The target is kinesin light chain from Bdelloidea.

Target sequence: MGDYSKALEFYEKAHKIREKALPSNHPDLAQSYNNIGAVYDNMGDYSKALEFYEKSLKIRGKALPPNHPDLAGSYNNIGTTYFGKGDYSKALSFLEKALSIWQKSLPPNHPNIKTVTNSIDYVKKKM

Starting binder sequence: SAALEREIRETEELLEEAEELAEAFEEMAREYGESGEESTPAERFLGEIARTMLEEMRDLAEYLRERIAELKRQQ

The predicted pose of the binder on its target:
């Protein structure tokens, strides 16, 4: 817990610097939100993780084309967080969005496609 | 102008903060990056994040140095 608090402190400082230095729709701000969300997800604070992943997705959704692989990364992160919360219906919905985008934007043997396919299969077994 | 001088000073302050954070992430990456096969998943996660953030802060510092140079050319 103390190590996560230290990481969050540094990420918040880094985000504030980027916010002052970069335009509000800059992809590095979306990455900052994603990094903060990943820390909360690893801590098991799924509500906070979703809050920050949604902020990242909002920036990416405005800045990127609809089949951009970073959007799929955002959907995958949200999906795995809903799985951690036990909301398997929402987890499945978001993981399938990620798979759909990655199948259009990545080579068919890409590790992300294999990983998200395995995640979908696992979620379905839990349902 | 006074506005230009203020912007240069503010950008230099951001650069100093970015460099300090890069040093902090570098130290964090060394702390967790030297974990052996007995490191916990949490320690491996924190090490990976620290290395990512180190790279990102170094990139931001480079961007800020270039911006400072451009602003000073306008003086």
């Amino acid at each position: 817990m103390g190590d996560y608090s230290k990481a969050l402190e540094f990420y918040e400082k880094a985000h504030k610097i980027r916010e002052k230095a970069l335009p509000s729709n800059h992809p590095d701000l979306a990455q900052s939100y994603n990094n903060i969300g990943a820390v909360y997800d690893n801590m098991g604070d799924y509500s906070k993780a979703l809050e920050f992943y949604e902020k990242s997705l909002k920036i990416r959704g405005k800045a990127l084309p609809p089949n951009h692989p970073d959007l799929a990364g955002s959907y995958n992160n949200i999906g795995t967080t809903y799985f951690g919360k036990g909301d398997y219906s929402k987890a499945l919905s978001f993981l399938e969005k990620a798979l759909s985008i990655w199948q259009k934007s990545l080579p068919p043997n890409h590790p992300n496609i294999k990983t998200v396919t395995n995640s979908i299969d696992y979620v379905k077994k839990k349902m | 102008s006074a506005a230009l001088e203020r912007e240069i000073r503010e950008t230099e302050e951001l650069l100093e903060e970015a460099e300090e954070l890069a040093e902090a992430f570098e130290e964090m990456a060394r702390e967790y990056g030297e974990s052996g096969e007995e490191s916990t998943p949490a320690e491996r996660f924190l090490g990976e994040i620290a290395r990512t953030m180190l790279e990102e802060m170094r990139d931001l510092a480079e961007y800020l140095r270039e911006r400072i140079a451009e602003l000073k050319r306008q003086q």

All structures and effects on binding described here come from computational prediction, not from laboratory measurement.

## Step 1: F25V+L46T

Under F25V+L46T, the predicted interface becomes neither stronger nor weaker. In binder helix 1, F25 lies against target F10 and Y11, whereas valine reaches only F10. In helix 2, threonine keeps the contact of L46 with target D3 but loses Y4. Both smaller side chains appear tolerated, but the starting sequence remains the working design.

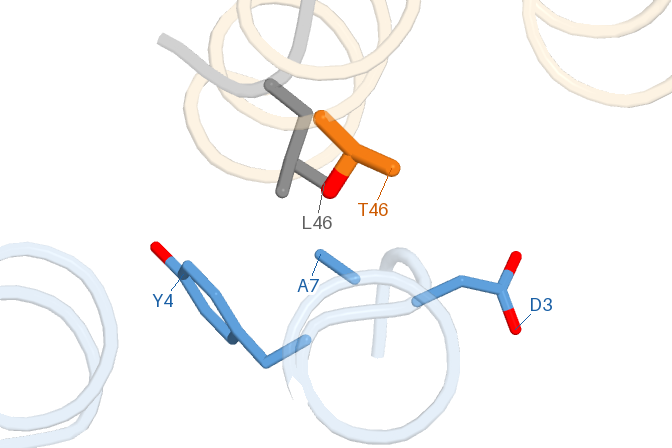
L46T beside target D3, Y4 and A7, with the old side chain in gray, the new one in orange and target residues in blue. These views use one predicted model apiece and draw its polar contacts as dashes; the text follows the consensus of the predictions, so the two can differ.

## Step 2: F25D+Y63L

The F25D+Y63L variant is predicted to bind about as tightly as the working design and is not adopted. Aspartate only grazes target F10, and leucine loses the faint contact of Y63 with target A21 and L22. Binder E56 gains a hydrogen bond to target N35, which may offset the lost aromatic packing.

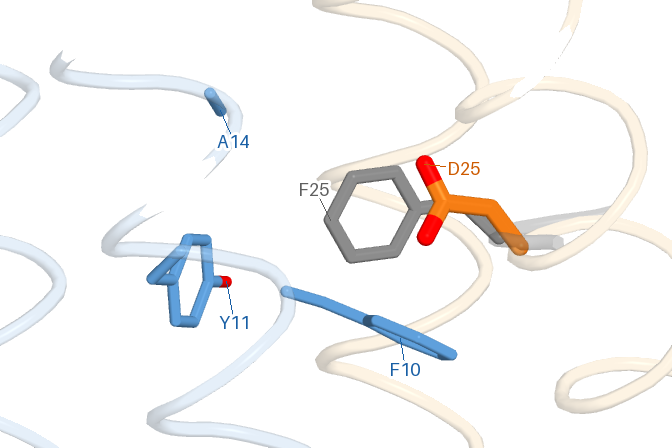
F25D beside target F10, Y11 and A14.

## Step 3: F25L+Y32L

The binder carrying F25L+Y32L shows a gain in predicted affinity. Leucine at 25 keeps target Y11 but not F10, and leucine at 32 gives up a hydrogen bond to target D3. Meanwhile, the backbone at binder L46 and A50 forms hydrogen bonds with target Y11, and binder I49 reaches target V39. The benefit may therefore come from a better seating of helix 2. Both mutations enter the working design.

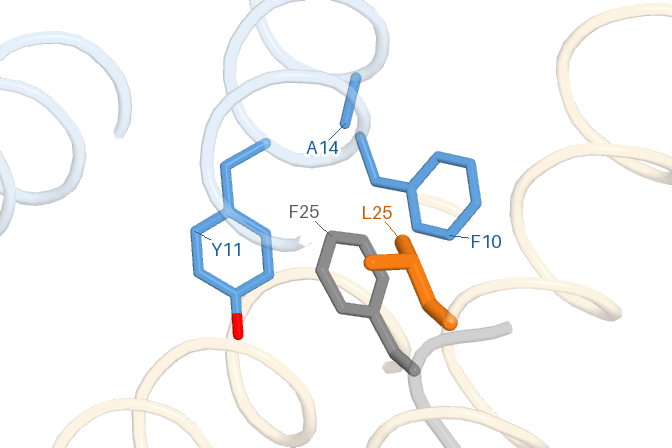
F25L beside target F10, Y11 and A14.

## Step 4: I49M+M53E

Carrying I49M+M53E, the binder is expected to attach more firmly. On helix 2, M49 keeps the packing against target Y11, trades V39 for N35 and adds a backbone hydrogen bond to Y11. Where M53 only rested against target Y11 and N35, glutamate keeps Y11, hydrogen-bonds to N35 and forms a salt bridge with R18.

An acidic side chain plausibly suits this polar, positively charged patch, although the two mutations are not tested separately. Binder E31 also gains a salt bridge with target K6. Both mutations are carried forward.

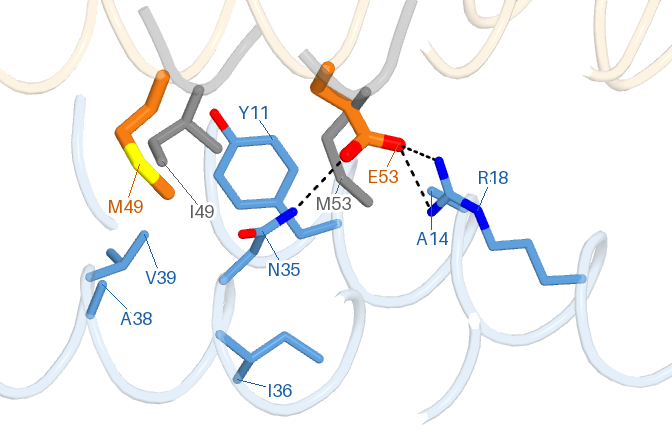
I49M and M53E near target Y11, R18, N35 and V39.

## Step 5: E31K+Y63H

Predicted binding under E31K+Y63H is preserved, and the working design stays unchanged. Lysine at 31 loses the salt bridge with target K6, while histidine at 63 brushes target A21 and no longer L22. Neither the bridge nor this marginal contact seems essential.

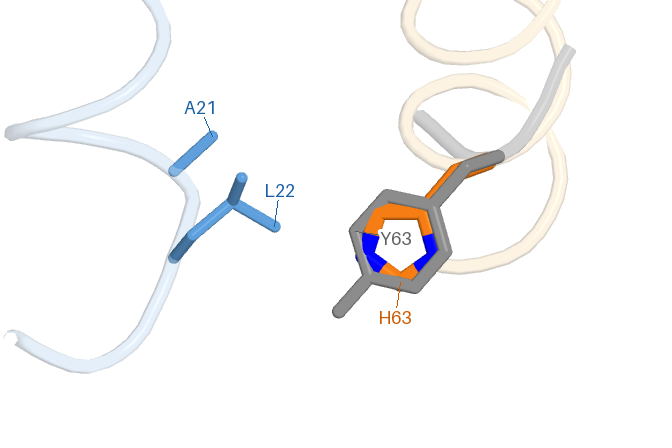
Y63H beside target A21 and L22.

## Step 6: L32V+E53D

Modeling suggests that, upon L32V+E53D, the binder loses much of its affinity, so the pair is rejected. Valine gives up only a faint contact with target D3, and D53 retains the interactions of glutamate with target Y11, R18 and N35. These contacts do not explain so large a loss. The shorter aspartate may pull the binder out of position, as binder M28 leaves target A7 and binder E31 leaves target K6.

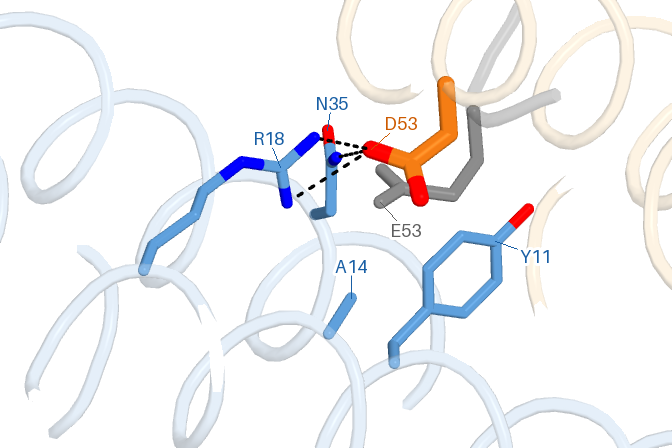
E53D beside target Y11, A14, R18 and N35.

## Step 7: E31P+F45Y

Under E31P+F45Y, the modeled interface becomes weaker, and neither mutation is kept. F45 covers target A38, V39 and N42, whereas the more polar tyrosine contacts Y4 instead. Proline removes the salt bridge with target K6 and may distort helix 1. Since that bridge is dispensable in step 5, helix distortion or the displaced ring is the likelier cause.

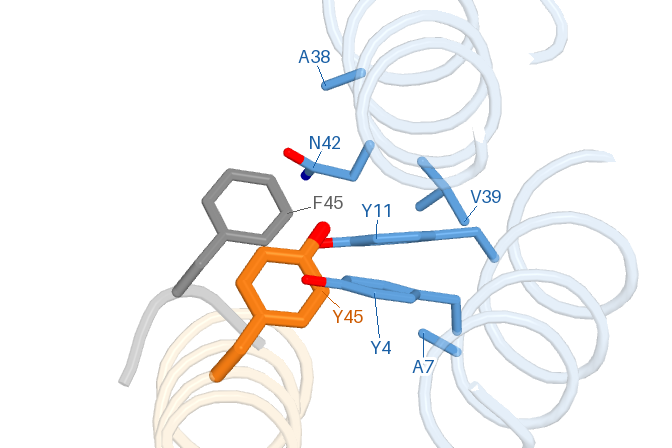
F45Y near target Y4, A38, V39 and N42.

## Step 8: M49I+E53D

The M49I+E53D variant is predicted to bind far less tightly than the working design and is discarded. Isoleucine still meets target Y11 and N35 but lacks the backbone hydrogen bond to Y11. Aspartate keeps the salt bridge with target R18 and loses the hydrogen bond to N35. E53D is common to this loss and that of step 6, suggesting that the right charge is insufficient without the reach of glutamate.

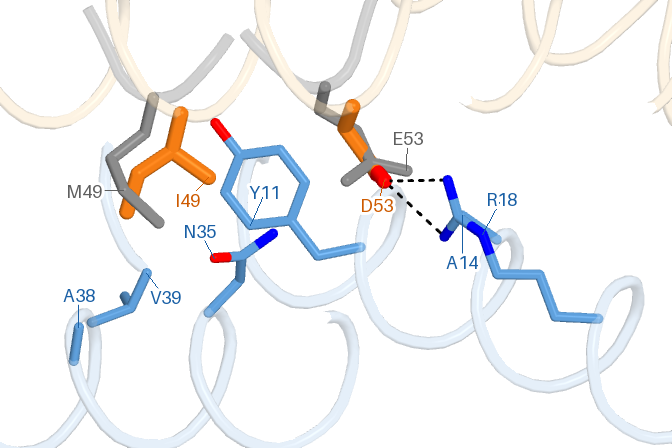
M49I and E53D near target Y11, R18 and N35.

## Step 9: L25F+G33L

Compared with the working design, the binder carrying L25F+G33L gains predicted affinity. L25 by now touches only target F10, and the restored phenylalanine spans both F10 and Y11. Position 33 has no stable target contact as either residue, but replacing glycine may steady helix 1. Binder L46 and M49 both reach target V39, while binder E56 loses its salt bridge with target R18. Either mutation could supply the gain, and both join the working design.

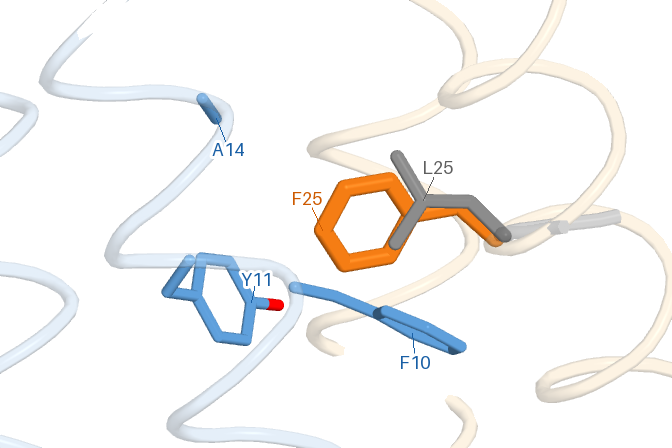
L25F beside target F10, Y11 and A14.

## Step 10: E17Q+E55G

Carrying E17Q+E55G, the binder is expected to attach about as firmly as before, so the working design stands. Glutamine rests against target I17 just as glutamate does, suggesting that this contact needs no charge. Position 55 makes no lasting target contact before or after.

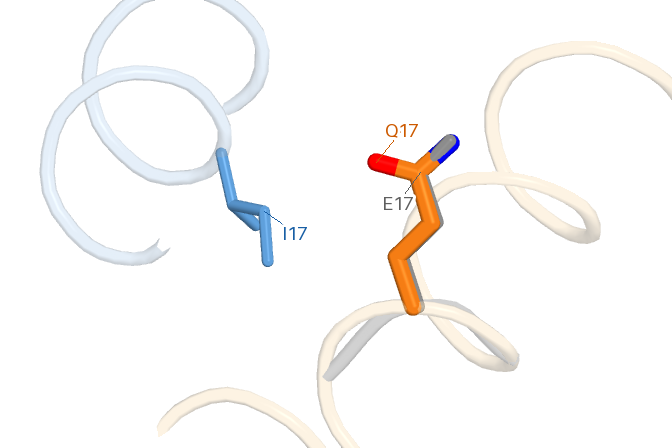
E17Q beside target I17.

## Step 11: F25Y+L32F

Predicted binding under F25Y+L32F is severely impaired, and the pair is dropped. Tyrosine keeps target F10 and Y11, reaches A14 and adds hydrogen bonding to the target backbone. F32 sits more fully against target D3 than leucine does. However, binder L46 loses target V39 and binder M49 loses target A38. The added bulk on helix 1 may lever helix 2 out of place.

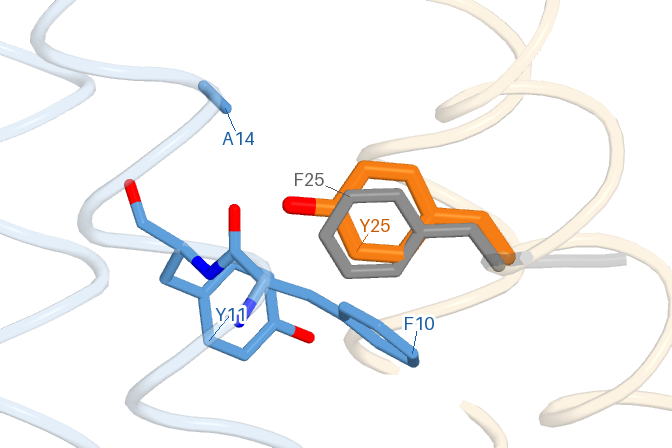
F25Y beside target F10, Y11 and A14.

## Step 12: M28W+E53Q

Modeling indicates that, upon M28W+E53Q, the binder loses affinity, and the variant is set aside. Tryptophan keeps the contacts of M28 with target K6, A7 and F10 and adds D3. Neutral Q53 stays against target Y11 but loses its links to R18 and N35. Binder E56 takes over both, apparently without making up the difference, though the bulky tryptophan may share responsibility.

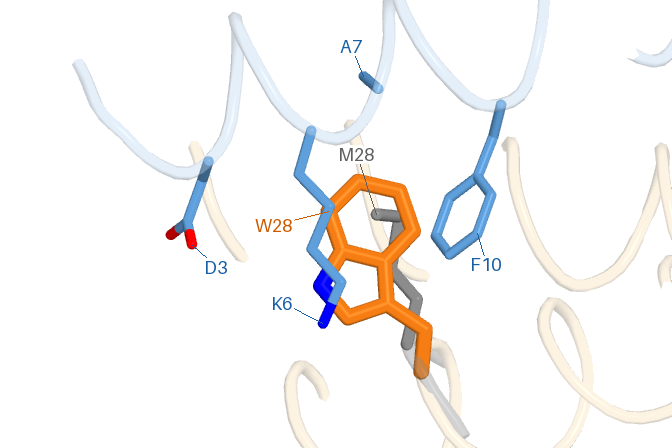
M28W beside target D3, K6, A7 and F10.

## Step 13: L46F+E53S

Under L46F+E53S, the predicted interface becomes much weaker, leaving the working design in place. L46 meets target D3, Y4 and V39, whereas phenylalanine leaves D3 and Y4 to lie against M1, A38, V39 and N42. Serine is too short and uncharged to replace E53, only skimming target Y11 and N35 and losing R18. Both changes plausibly contribute.

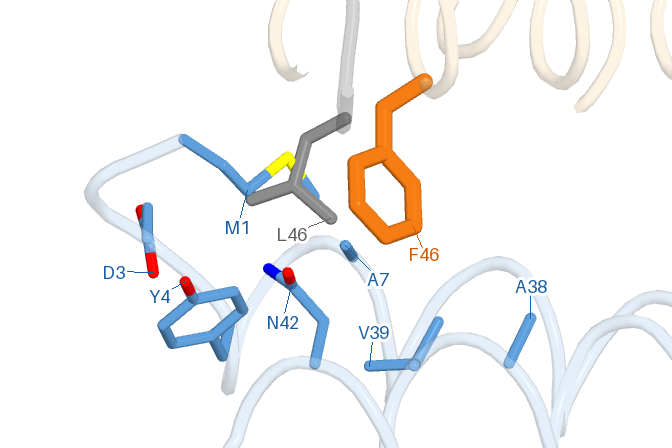
L46F near target M1, D3, Y4, A38, V39 and N42.

## Step 14: L46I+M57F

The L46I+M57F variant is computed to bind far less tightly than the working design and is not retained. Isoleucine keeps target Y4 but loses D3 and V39. M57 touches only target A14, while phenylalanine extends to I17 and R18. Because a branched threonine at 46 is tolerated in step 1, crowding by F57 is a reasonable suspect, although that earlier background differs.

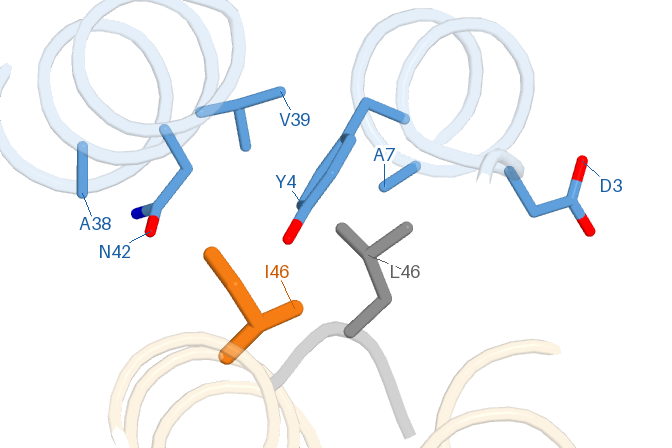
L46I near target D3, Y4 and V39.

## Step 15: M49Q+E53K

The binder carrying M49Q+E53K shows a large loss of predicted affinity and is rejected. Glutamine keeps its packing against target Y11 but loses the backbone hydrogen bond and the contacts of M49 with target N35, A38 and V39. Lysine also retains only Y11, and it puts a positive charge where glutamate pairs with target R18. Lost nonpolar packing and charge repulsion probably act together.

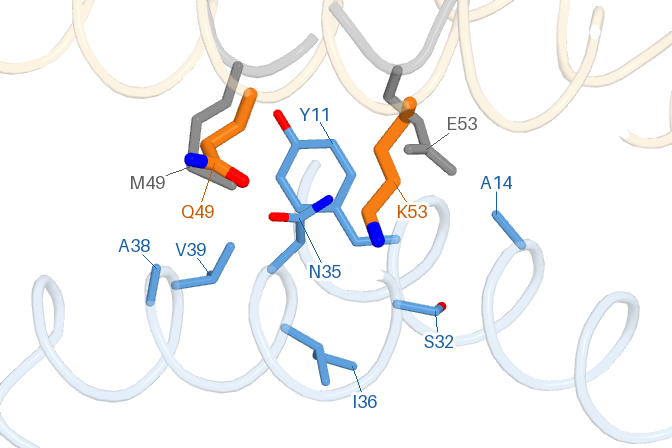
M49Q and E53K near target Y11, N35, A38 and V39.

## Step 16: F25W+A50H

Carrying F25W+A50H, the binder is expected to attach far less firmly, and neither mutation is adopted. Tryptophan adds target A14 to F10 and Y11. Histidine keeps the backbone hydrogen bond of A50 to target Y11 and adds side-chain contacts with A7 and Y11. Yet binder M28, E31 and L46 lose target A7, K6 and V39, respectively. As in step 11, larger residues near target Y11 may disturb the surrounding fit.

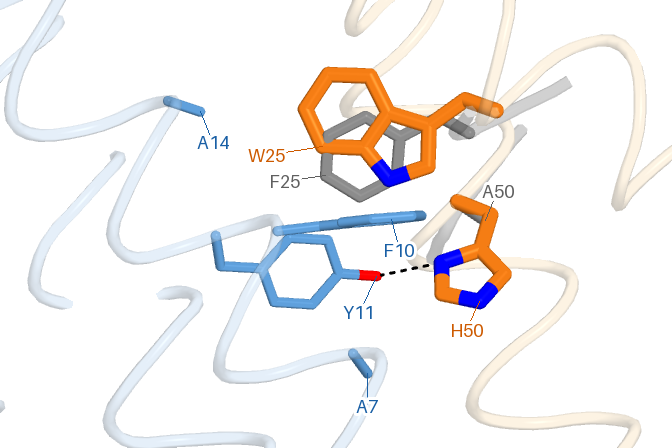
F25W and A50H near target A7, F10, Y11 and A14.

## Final design

The best design is that of step 9, which differs from the start by Y32L+G33L+I49M+M53E. It is predicted to bind far better than the start, and its interface is modeled with confidence.

Final binder sequence: SAALEREIRETEELLEEAEELAEAFEEMARELLESGEESTPAERFLGEMARTELEEMRDLAEYLRERIAELKRQQ

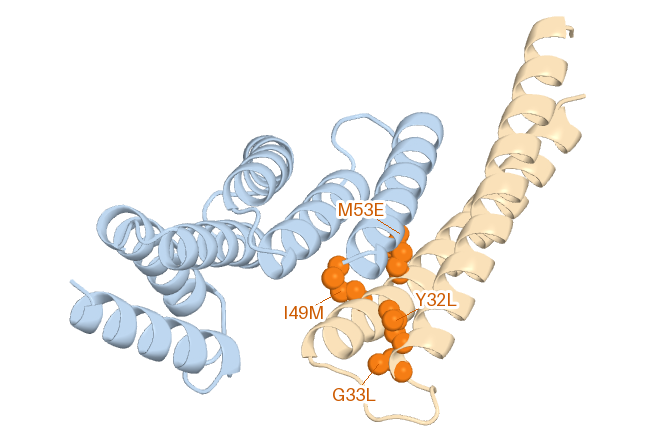
The whole final complex, with the target in pale blue, the binder in pale orange and side chains that differ from the start as orange spheres.

## What the target wants

The predictions favor a mostly nonpolar face across two binder helices. On helix 1, L14, L21, A24, F25 and M28 cover the target surface from K6 to A21. On helix 2, F45, L46 and M49 cover target Y4, A38 and V39, the backbone at 49 and 50 hydrogen-bonds to target Y11, and M57 meets target A14.

The clearest preference is for glutamate at binder position 53, which links target R18 and N35. Every variant replacing it with a shorter, neutral or positive residue is predicted to bind worse. Flexible, nonpolar methionine at 49 accompanies it well. Phenylalanine or leucine suits position 25, and leucines at 32 and 33 may help indirectly. Binder positions 17, 55 and 63 appear permissive, as does 31 apart from proline.

The predictions discourage rings larger than phenylalanine at 25, tyrosine at 45 and new aromatic bulk at 28, 32, 46, 50 or 57, even where these add contacts. Because every step pairs two mutations, these individual preferences remain inferences.